User: The target is ferrous ion uptake protein A from the Terrabacteria group, and the binder is a nanobody, numbered sequentially along its chain.

Target sequence: MTLDQTKPGQTFLIRSIDDPAARLAAIRFGIAEGSRASCQTVLPGGPVVVRKGKQEMALGRSLAHRITVELVEG

Starting nanobody: QVQLVESGGGLVQPGGSLRLSCAASGFNIEDYLMIWVRQAPGKGPEWIAYIDAADRTGRDDSTKGRFTISRDNAKNTLYLQMTSLKPEDTALYYCARVDTRRPGEYYRGPGTQVTVSS

Computed backbone of the complex, before any changes:
């Protein structure tokens, strides 16, 4: 599944980011393959707010759609 | 106690400018992702812009770069500078902070009305 399909409260592992531009953009948020994060919320019609550690960051839908995630069973 | 209070709205002609303010209390805005959202009558809420604790910003493409989010940490206040206003920008504008303890929940203000009409 892609990151834009996650729901608030779900925790996930970043499995792959195949698009080079998306990979570069994700690195600037500290997100790379193998990273663990959670969906904090989804802004109305807008980006997915992801929490990694103590940081909250907003990933646009286009970027989030290019990030493959695996939900972690909690 | 978390509170957010918006101001600066009003009636403005097409092509005009407004600066909205969001005064925060009970937390330091520099530590959180802050968001501007608007809601037009009969429509669902629509995000406008965000600024996070690392000063990264983003804005919705639908505003075509006309709106700029900023903050003044010393005044604990968030801003939205709006330019080249159009009738379709008419909405209630409010600021929000996610509730870090309750995923999907927000603290928000009552909002400030922006009306763009000739």
């Amino acid at each position: 599944m892609t990151l834009d399909q996650t729901k608030p409260g779900q925790t996930f592992l970043i499995r792959s980011i195949d698009d080079p531009a998306a990979r570069l953009a994700a690195i600037r948020f500290g997100i790379a393959e193998g990273s663990r994060a959670s969906c904090q919320t989804v802004l109305p019609g807008g980006p997915v707010v992801v929490r990694k550690g103590k940081q909250e960051m907003a990933l646009g839908r286009s970027l989030a759609h290019r990030i493959t995630v695996e939900l972690v069973e909690g | 106690q978390v509170q957010l209070v918006e101001s600066g709205g009003g009636l403005v002609q097409p092509g005009g400018s407004l600066r909205l303010s969001c005064a925060a209390s009970g937390f330091n805005i520099e530590d959180y992702l802050m968001i501007w959202v608007r809601q037009a009558p009969g429509k669902g809420p629509e995000w406008i812009a965000y600024i996070d604790a690392a000063d990264r910003t983003g804005r919705d493409d639908s505003t075509k770069g006309r709106f700029t989010i900023s903050r003044d940490n010393a005044k604990n206040t968030l801003y939205l500078q709006m330019t080249s206003l159009k009738p379709e920008d008419t909405a209630l504008y409010y600021c929000a902070r996610v509730d870090t303890r309750r995923p999907g929940e927000y603290y928000r203000g009552p909002g400030t009305q922006v009306t763009v009409s000739s």

Reply: All structures and binding changes here are computational predictions, unconfirmed by measurement.

User: What does Arg56→Asn in the nanobody's CDR2 do?

Reply: It is predicted to strengthen binding and becomes the baseline. Both side chains rest against target Phe29, so that contact doesn't explain the gain. Elsewhere, binder Asp31 gains a backbone hydrogen bond with target Glu56, binder Tyr32 meets the same glutamate, and binder Leu33 shifts its packing from target Glu56 and Met57 to Val49.

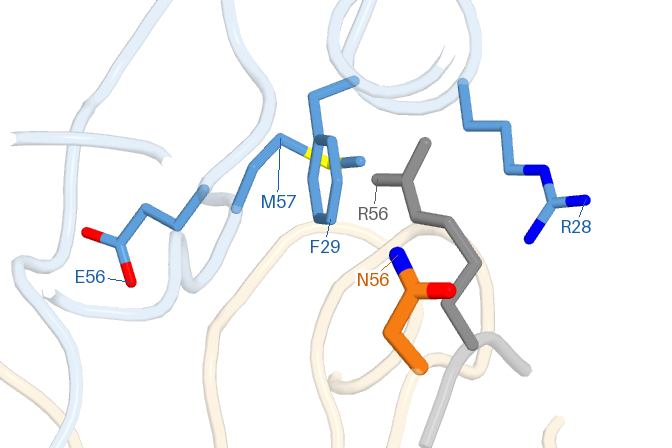
Arg56→Asn, with the old side chain gray, the new one orange, and target Arg28, Phe29, Glu56 and Met57 blue. The close-ups each come from a single predicted structure, whose polar contacts are dashed; some don't hold up in repeat predictions, and the text doesn't count them.

User: How about Ala54→Arg, Val98→Leu and Thr100→Arg?

Reply: Predicted binding is weaker, so the baseline stays. Binder Arg100 forms a salt bridge with target Glu56, Leu98 reaches target Val49, and position 54 trades target Met57 for Gln55. However, the contacts just gained by the binder's CDR1 disappear, which may outweigh the additions.

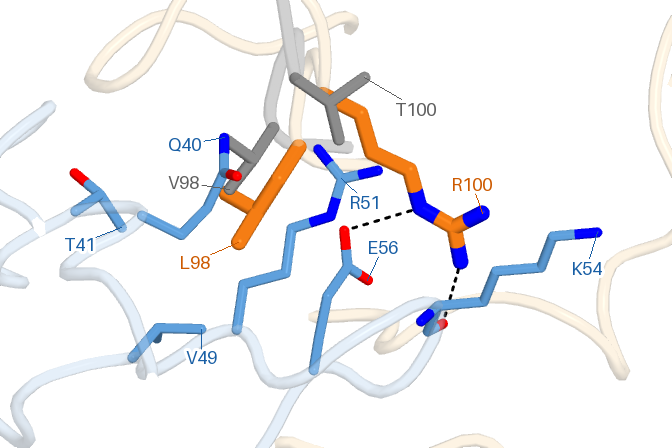
Thr100→Arg and Val98→Leu with target Gln40, Thr41, Val49, Arg51, Lys54 and Glu56.

User: And Thr100→Arg with Ala53→Ser and Pro103→Ile?

Reply: This set is computed to be favorable, and all three mutations enter the baseline. Binder Arg100 pairs with target Glu56 and hydrogen-bonds to the target's Lys54 backbone, plausibly offsetting the like charge of target Arg51 nearby. Ser53 adds a hydrogen bond to the target's Glu56 backbone, while Ile103 covers target Pro8 and Gly9 as proline did. No single mutation can take the credit.

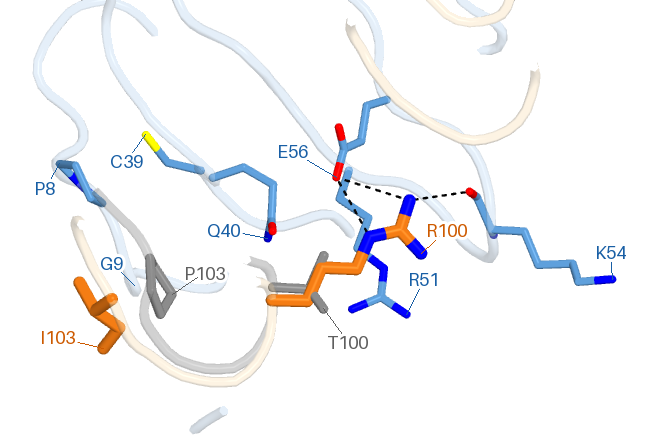
Thr100→Arg and Pro103→Ile with target residues including Pro8, Gly9, Arg51, Lys54 and Glu56.

User: What happens with Asn56→Arg, Arg100→Asp and Ile103→Pro?

Reply: Predicted binding is far weaker, and the set is dropped. Binder Asp100 loses arginine's bonds to target Glu56 and Lys54, only grazing Gln40 and Arg51. Position 56 now bonds to the backbone of target Arg28 instead of its side chain, and Pro103 keeps the same partners. The loss at 100 looks the likeliest cause.

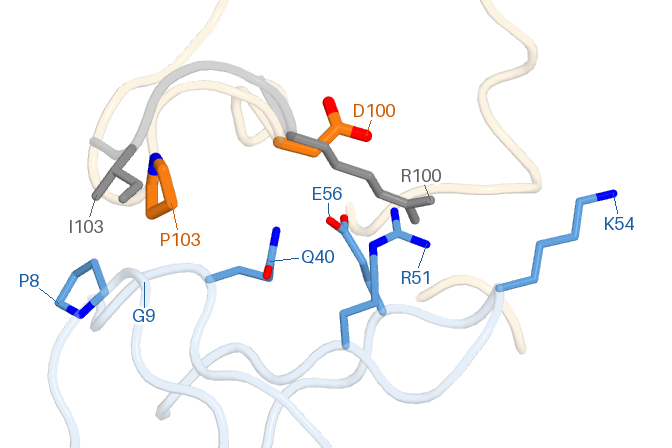
Arg100→Asp and Ile103→Pro with target Pro8, Gly9, Gln40, Arg51, Lys54 and Glu56.

User: What about Asp31→Glu, Ser53→Asn and Val98→Gly?

Reply: They are predicted to weaken binding greatly and are not kept. Binder Glu31 leaves target Lys54, and Asn53 bonds to the target backbone but no longer lies against target Gln55. Gly98 has no side chain to meet target Thr41, and its flexibility may also loosen CDR3.

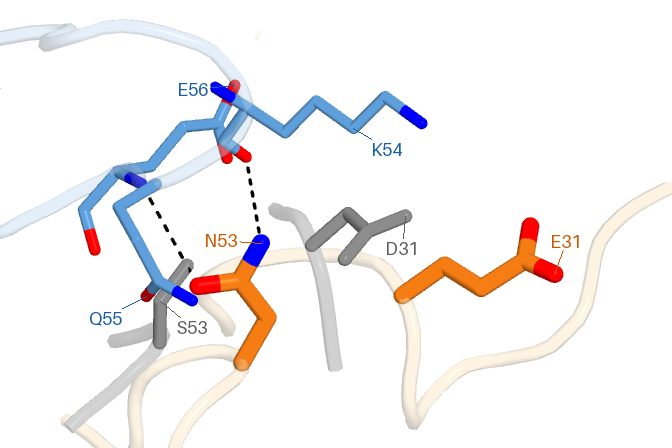
Ser53→Asn and Asp31→Glu with target Lys54, Gln55 and Glu56.

User: How does Glu105→Leu fare?

Reply: Predicted binding is about the same, so the baseline keeps glutamate. Neither side chain at this CDR3 position steadily touches the target, which probably explains why removing the charge matters so little.

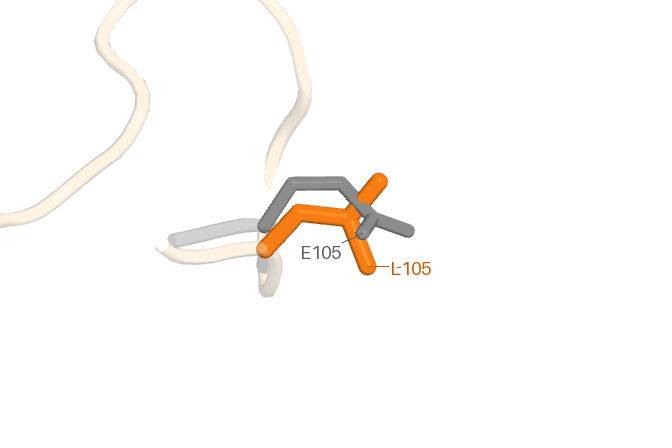
Glu105→Leu, with no target residue close enough to be drawn.

User: What do Asp31→Lys, Tyr32→Lys and Tyr106→His do together?

Reply: The variant is far inferior by the score and is set aside. Binder Lys32 gains a salt bridge with target Glu56 but sits near the like charge of target Arg51. Lys31 only brushes the target, His106 loses tyrosine's hydrogen bond and packing with target Thr41, and Arg100 loses its bond to target Lys54. The new salt bridge apparently cannot compensate.

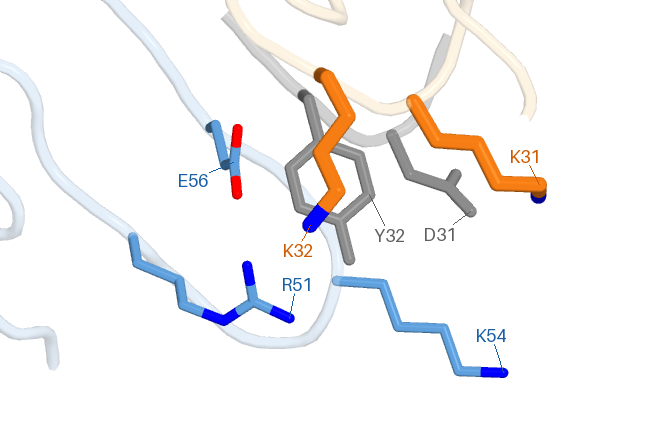
Asp31→Lys and Tyr32→Lys with target Arg51, Lys54 and Glu56.

User: And Asp31→Trp alone?

Reply: It is computed to be roughly neutral, and Asp31 stays. Tryptophan lies against target Lys54 and Gln55 and makes a backbone hydrogen bond with target Glu56. The position therefore seems to tolerate bulk and not to need a negative charge, though the extra contact brings no clear benefit.

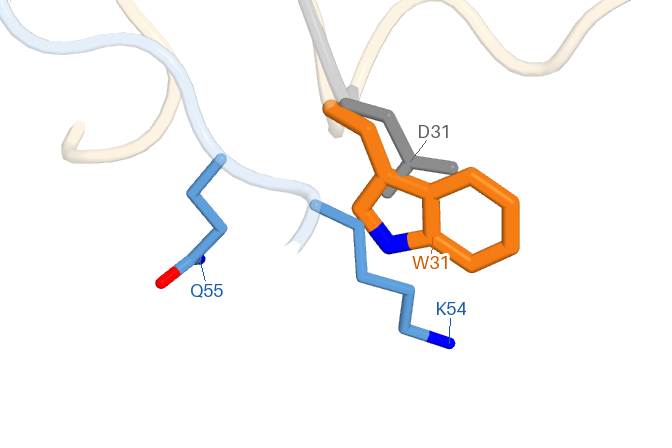
Asp31→Trp with target Lys54 and Gln55.

User: What comes of Asp31→Met, Tyr32→Arg and Asp52→Glu?

Reply: Predicted binding is much weaker, leaving the baseline unchanged. Binder Arg32 forms a salt bridge with target Glu56, but Met31 loses touch with the target and Glu52 shifts from target Met57 to Phe29. In the framework, Trp47 also loses its hydrogen bond to target Pro44. The mutations may disturb how the whole nanobody sits.

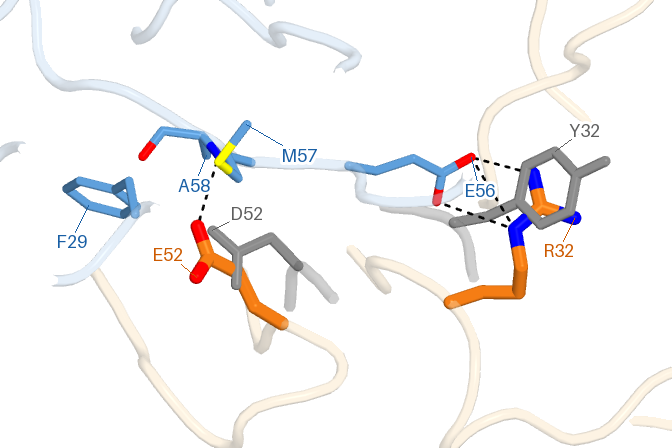
Asp52→Glu and Tyr32→Arg with target Phe29, Glu56, Met57 and Ala58.

User: How about Ile29→Phe, Ala54→Arg and Val98→Leu?

Reply: This variant is superior by the score and becomes the baseline. Where alanine only skimmed target Arg28, binder Arg54 lies across target Phe29, Gly30 and Met57, suggesting that its long side chain serves as packing surface. Leu98 touches target Gln40 as well as Thr41, although binder Tyr106 lets go of that threonine. The binder's own Phe29 makes no steady contact. Arg54 and Leu98 were also in the second round's unfavorable set, so their value may depend on the surrounding sequence.

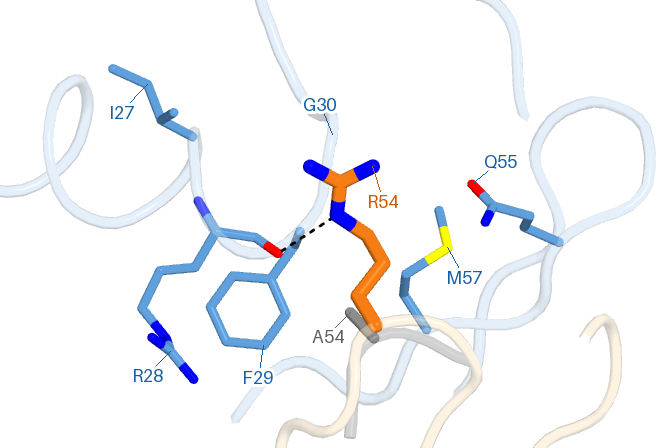
Ala54→Arg with target Ile27, Arg28, Phe29, Gly30, Gln55 and Met57.

User: What does Asn56→Arg do on its own?

Reply: It is predicted to weaken binding, so Asn56 stays. Asparagine hydrogen-bonds to both the backbone and side chain of target Arg28. Arginine still touches target Phe29, but replaces those bonds with a positive charge beside Arg28. As in the first round, the smaller, neutral amide is preferred, probably because it bonds without repulsion.

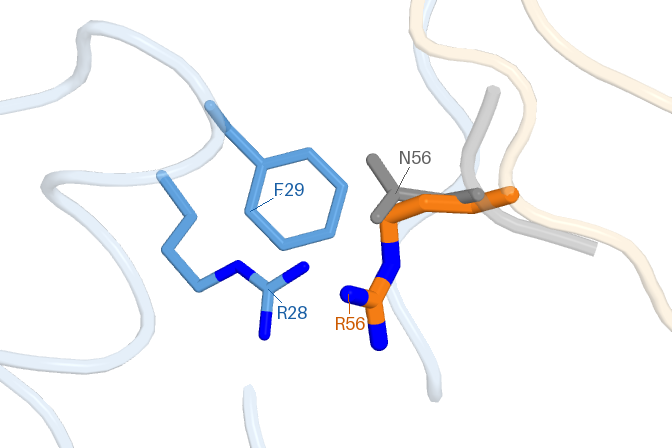
Asn56→Arg with target Arg28 and Phe29.

User: And Leu33→His, Arg54→Gln and Asn56→Val?

Reply: The set is computed to be strongly unfavorable and is discarded. The complex cannot be modelled reliably, so its contacts are unknown. In the baseline, binder Leu33 sits against hydrophobic target Val49 and Ala58, which may suit a polar histidine poorly. Glutamine at 54 has less reach than arginine, and valine at 56 cannot make side-chain hydrogen bonds. Any of these could contribute.

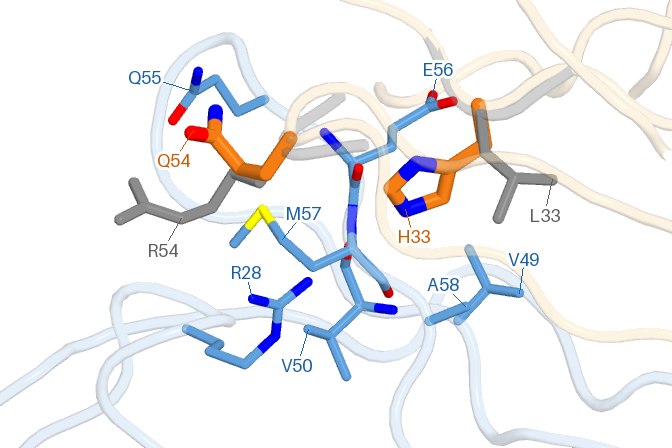
Arg54→Gln and Leu33→His laid onto the baseline's pose, with target residues including Arg28, Val49, Met57 and Ala58.

User: What about Ile103→Tyr?

Reply: Predicted binding is essentially unchanged, and isoleucine is retained. Tyrosine covers target Pro8 and Gly9 and also reaches Gln40. Proline, isoleucine and tyrosine all touch this patch, which suggests that it accommodates several shapes.

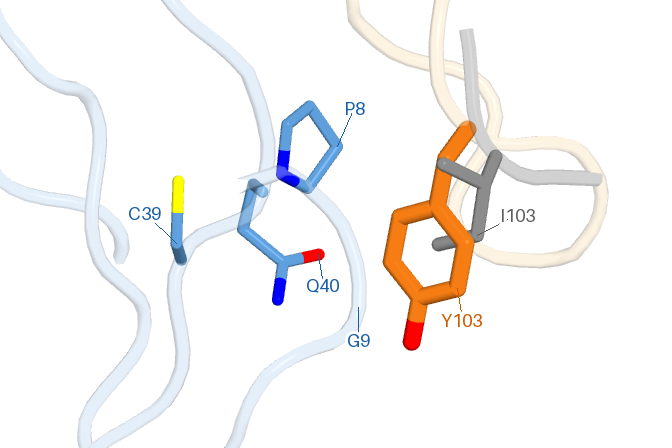
Ile103→Tyr with target Pro8, Gly9, Cys39 and Gln40.

User: How does Tyr50→Phe turn out?

Reply: It is about level by the score, so Tyr50 remains. Either ring rests on target Leu43, Pro47 and Ala58. These are nonpolar partners, and the tyrosine hydroxyl appears dispensable.

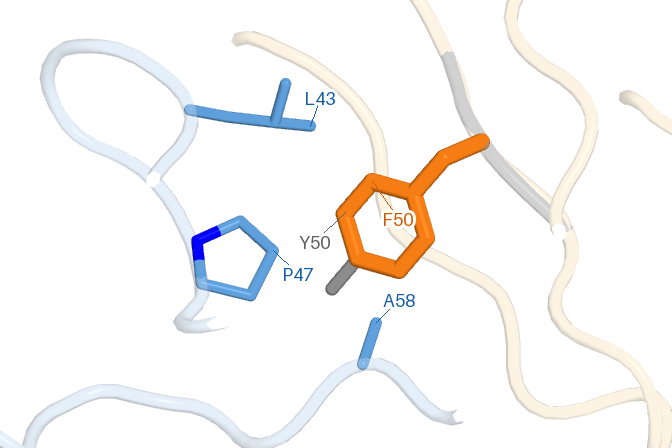
Tyr50→Phe with target Leu43, Pro47 and Ala58.

User: What follows from Ser53→Ala, Asn56→Arg and Arg100→Asp?

Reply: They are predicted to weaken binding sharply, and none is kept. Binder Ala53 loses the hydroxyl's bond to the target's Glu56 backbone, and Arg56 again faces target Arg28. Asp100 gains a salt bridge with target Arg51, but now sits near the like charge of target Glu56 and loses the bond to target Lys54. This mixed-charge patch seems to prefer arginine, though the mutation at 56 is already unfavorable alone.

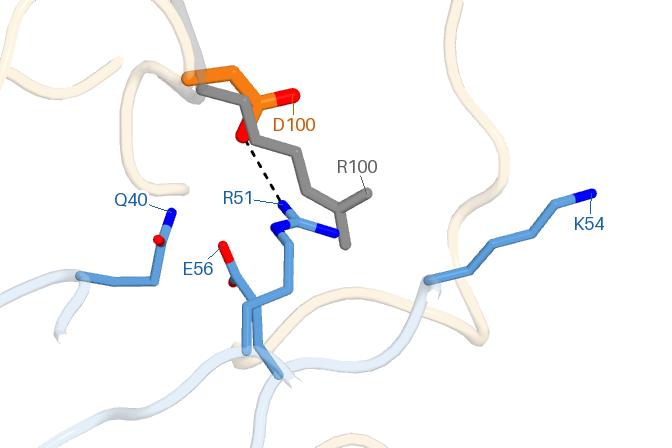
Arg100→Asp with target Gln40, Arg51, Lys54 and Glu56.

User: And Arg54→Gly, Arg100→Glu and Ile103→Pro?

Reply: Predicted binding is far weaker, so the baseline holds. Binder Gly54 gives up target Phe29 and Gly30 and scarcely reaches Met57. Glu100 touches target Arg51 but lacks arginine's bonds to target Glu56 and Lys54, while Pro103 keeps the same partners. The losses at 54 and 100 probably both matter.

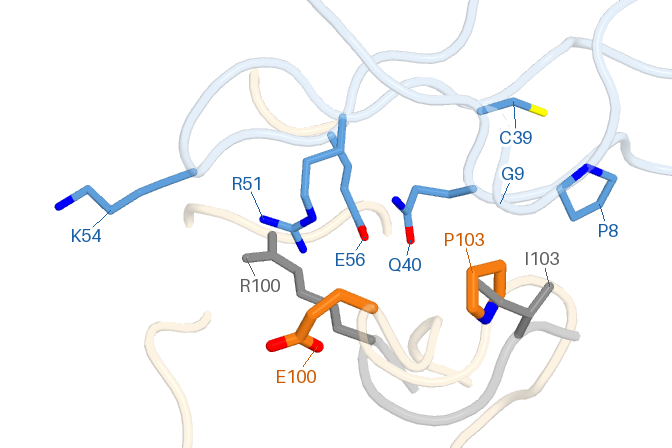
Arg100→Glu and Ile103→Pro with target residues including Pro8, Gly9, Arg51, Lys54 and Glu56.

User: What about Leu33→Ala, Ser53→Ala and Arg54→Phe?

Reply: The combination is inferior by the score and is not adopted. Binder Phe54 covers the same target residues as arginine, plus Gln55. Both alanines keep their backbone bonds to target Glu56, but Ala33 no longer reaches target Val49 and Ala58, and Ala53 lacks serine's extra hydrogen bond. Those trimmed side chains are the more likely cost.

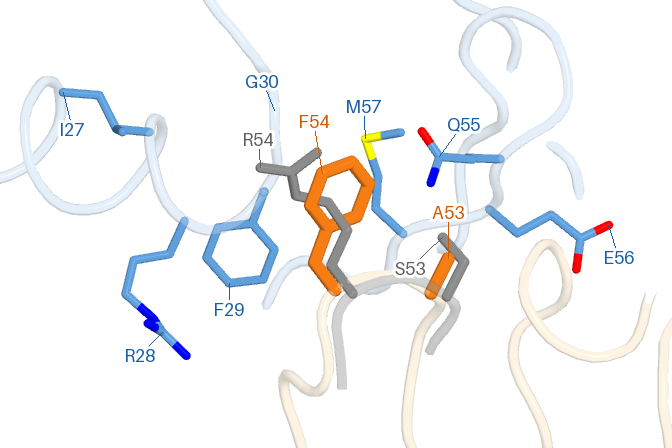
Arg54→Phe and Ser53→Ala with target residues including Phe29, Gly30, Gln55, Glu56 and Met57.

User: Which design is best overall?

Reply: The baseline from the tenth round is best, with predicted binding far stronger than at the start and a confidently modelled interface. It carries Ile29→Phe, Ala53→Ser, Ala54→Arg, Arg56→Asn, Val98→Leu, Thr100→Arg and Pro103→Ile.

Final nanobody: QVQLVESGGGLVQPGGSLRLSCAASGFNFEDYLMIWVRQAPGKGPEWIAYIDSRDNTGRDDSTKGRFTISRDNAKNTLYLQMTSLKPEDTALYYCARLDRRRIGEYYRGPGTQVTVSS

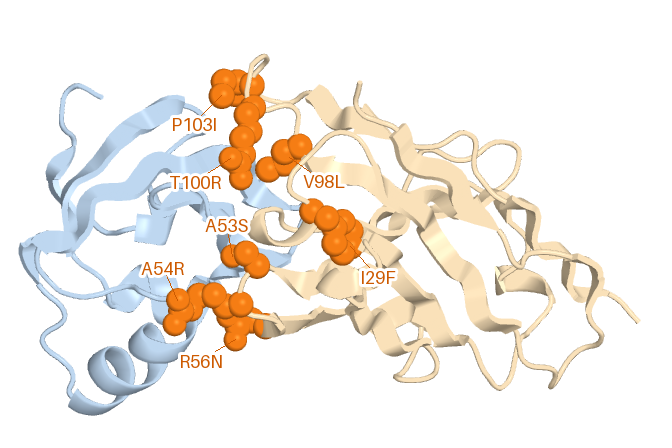
The whole final complex, with the target pale blue, the binder pale orange, and side chains that differ from the start as orange spheres.

User: What does this target want from a binder?

Reply: The predictions favor a binder that hydrogen-bonds along the target strand from Gln55 to Ala58, here through binder positions 31, 33, 52 and 53, with a small hydroxyl-bearing serine at 53. Hydrophobic side chains support this: binder Leu33 on target Val49 and Ala58, the rings of Trp47 and Tyr50 around target Leu43, Leu98 on target Gln40 and Thr41, and Ile103 on target Pro8 and Gly9.

They also favor a neutral asparagine at binder position 56 beside target Arg28, a long side chain at 54 across target Phe29, Gly30 and Met57, and arginine at 100 to reach target Glu56 and the Lys54 backbone. Of these, only the preference at 56 is isolated by single mutations; the others are inferred from combinations.

The predictions argue against arginine at binder position 56 and, less directly, against acidic residues at 100, positive residues in place of Tyr32, and cutting back the side chains at 33, 54 or 98. Trp31, Phe50, Tyr103 and Leu105 are each tolerated in the binder without predicted gain, so extra bulk or hydrophobicity alone is not enough.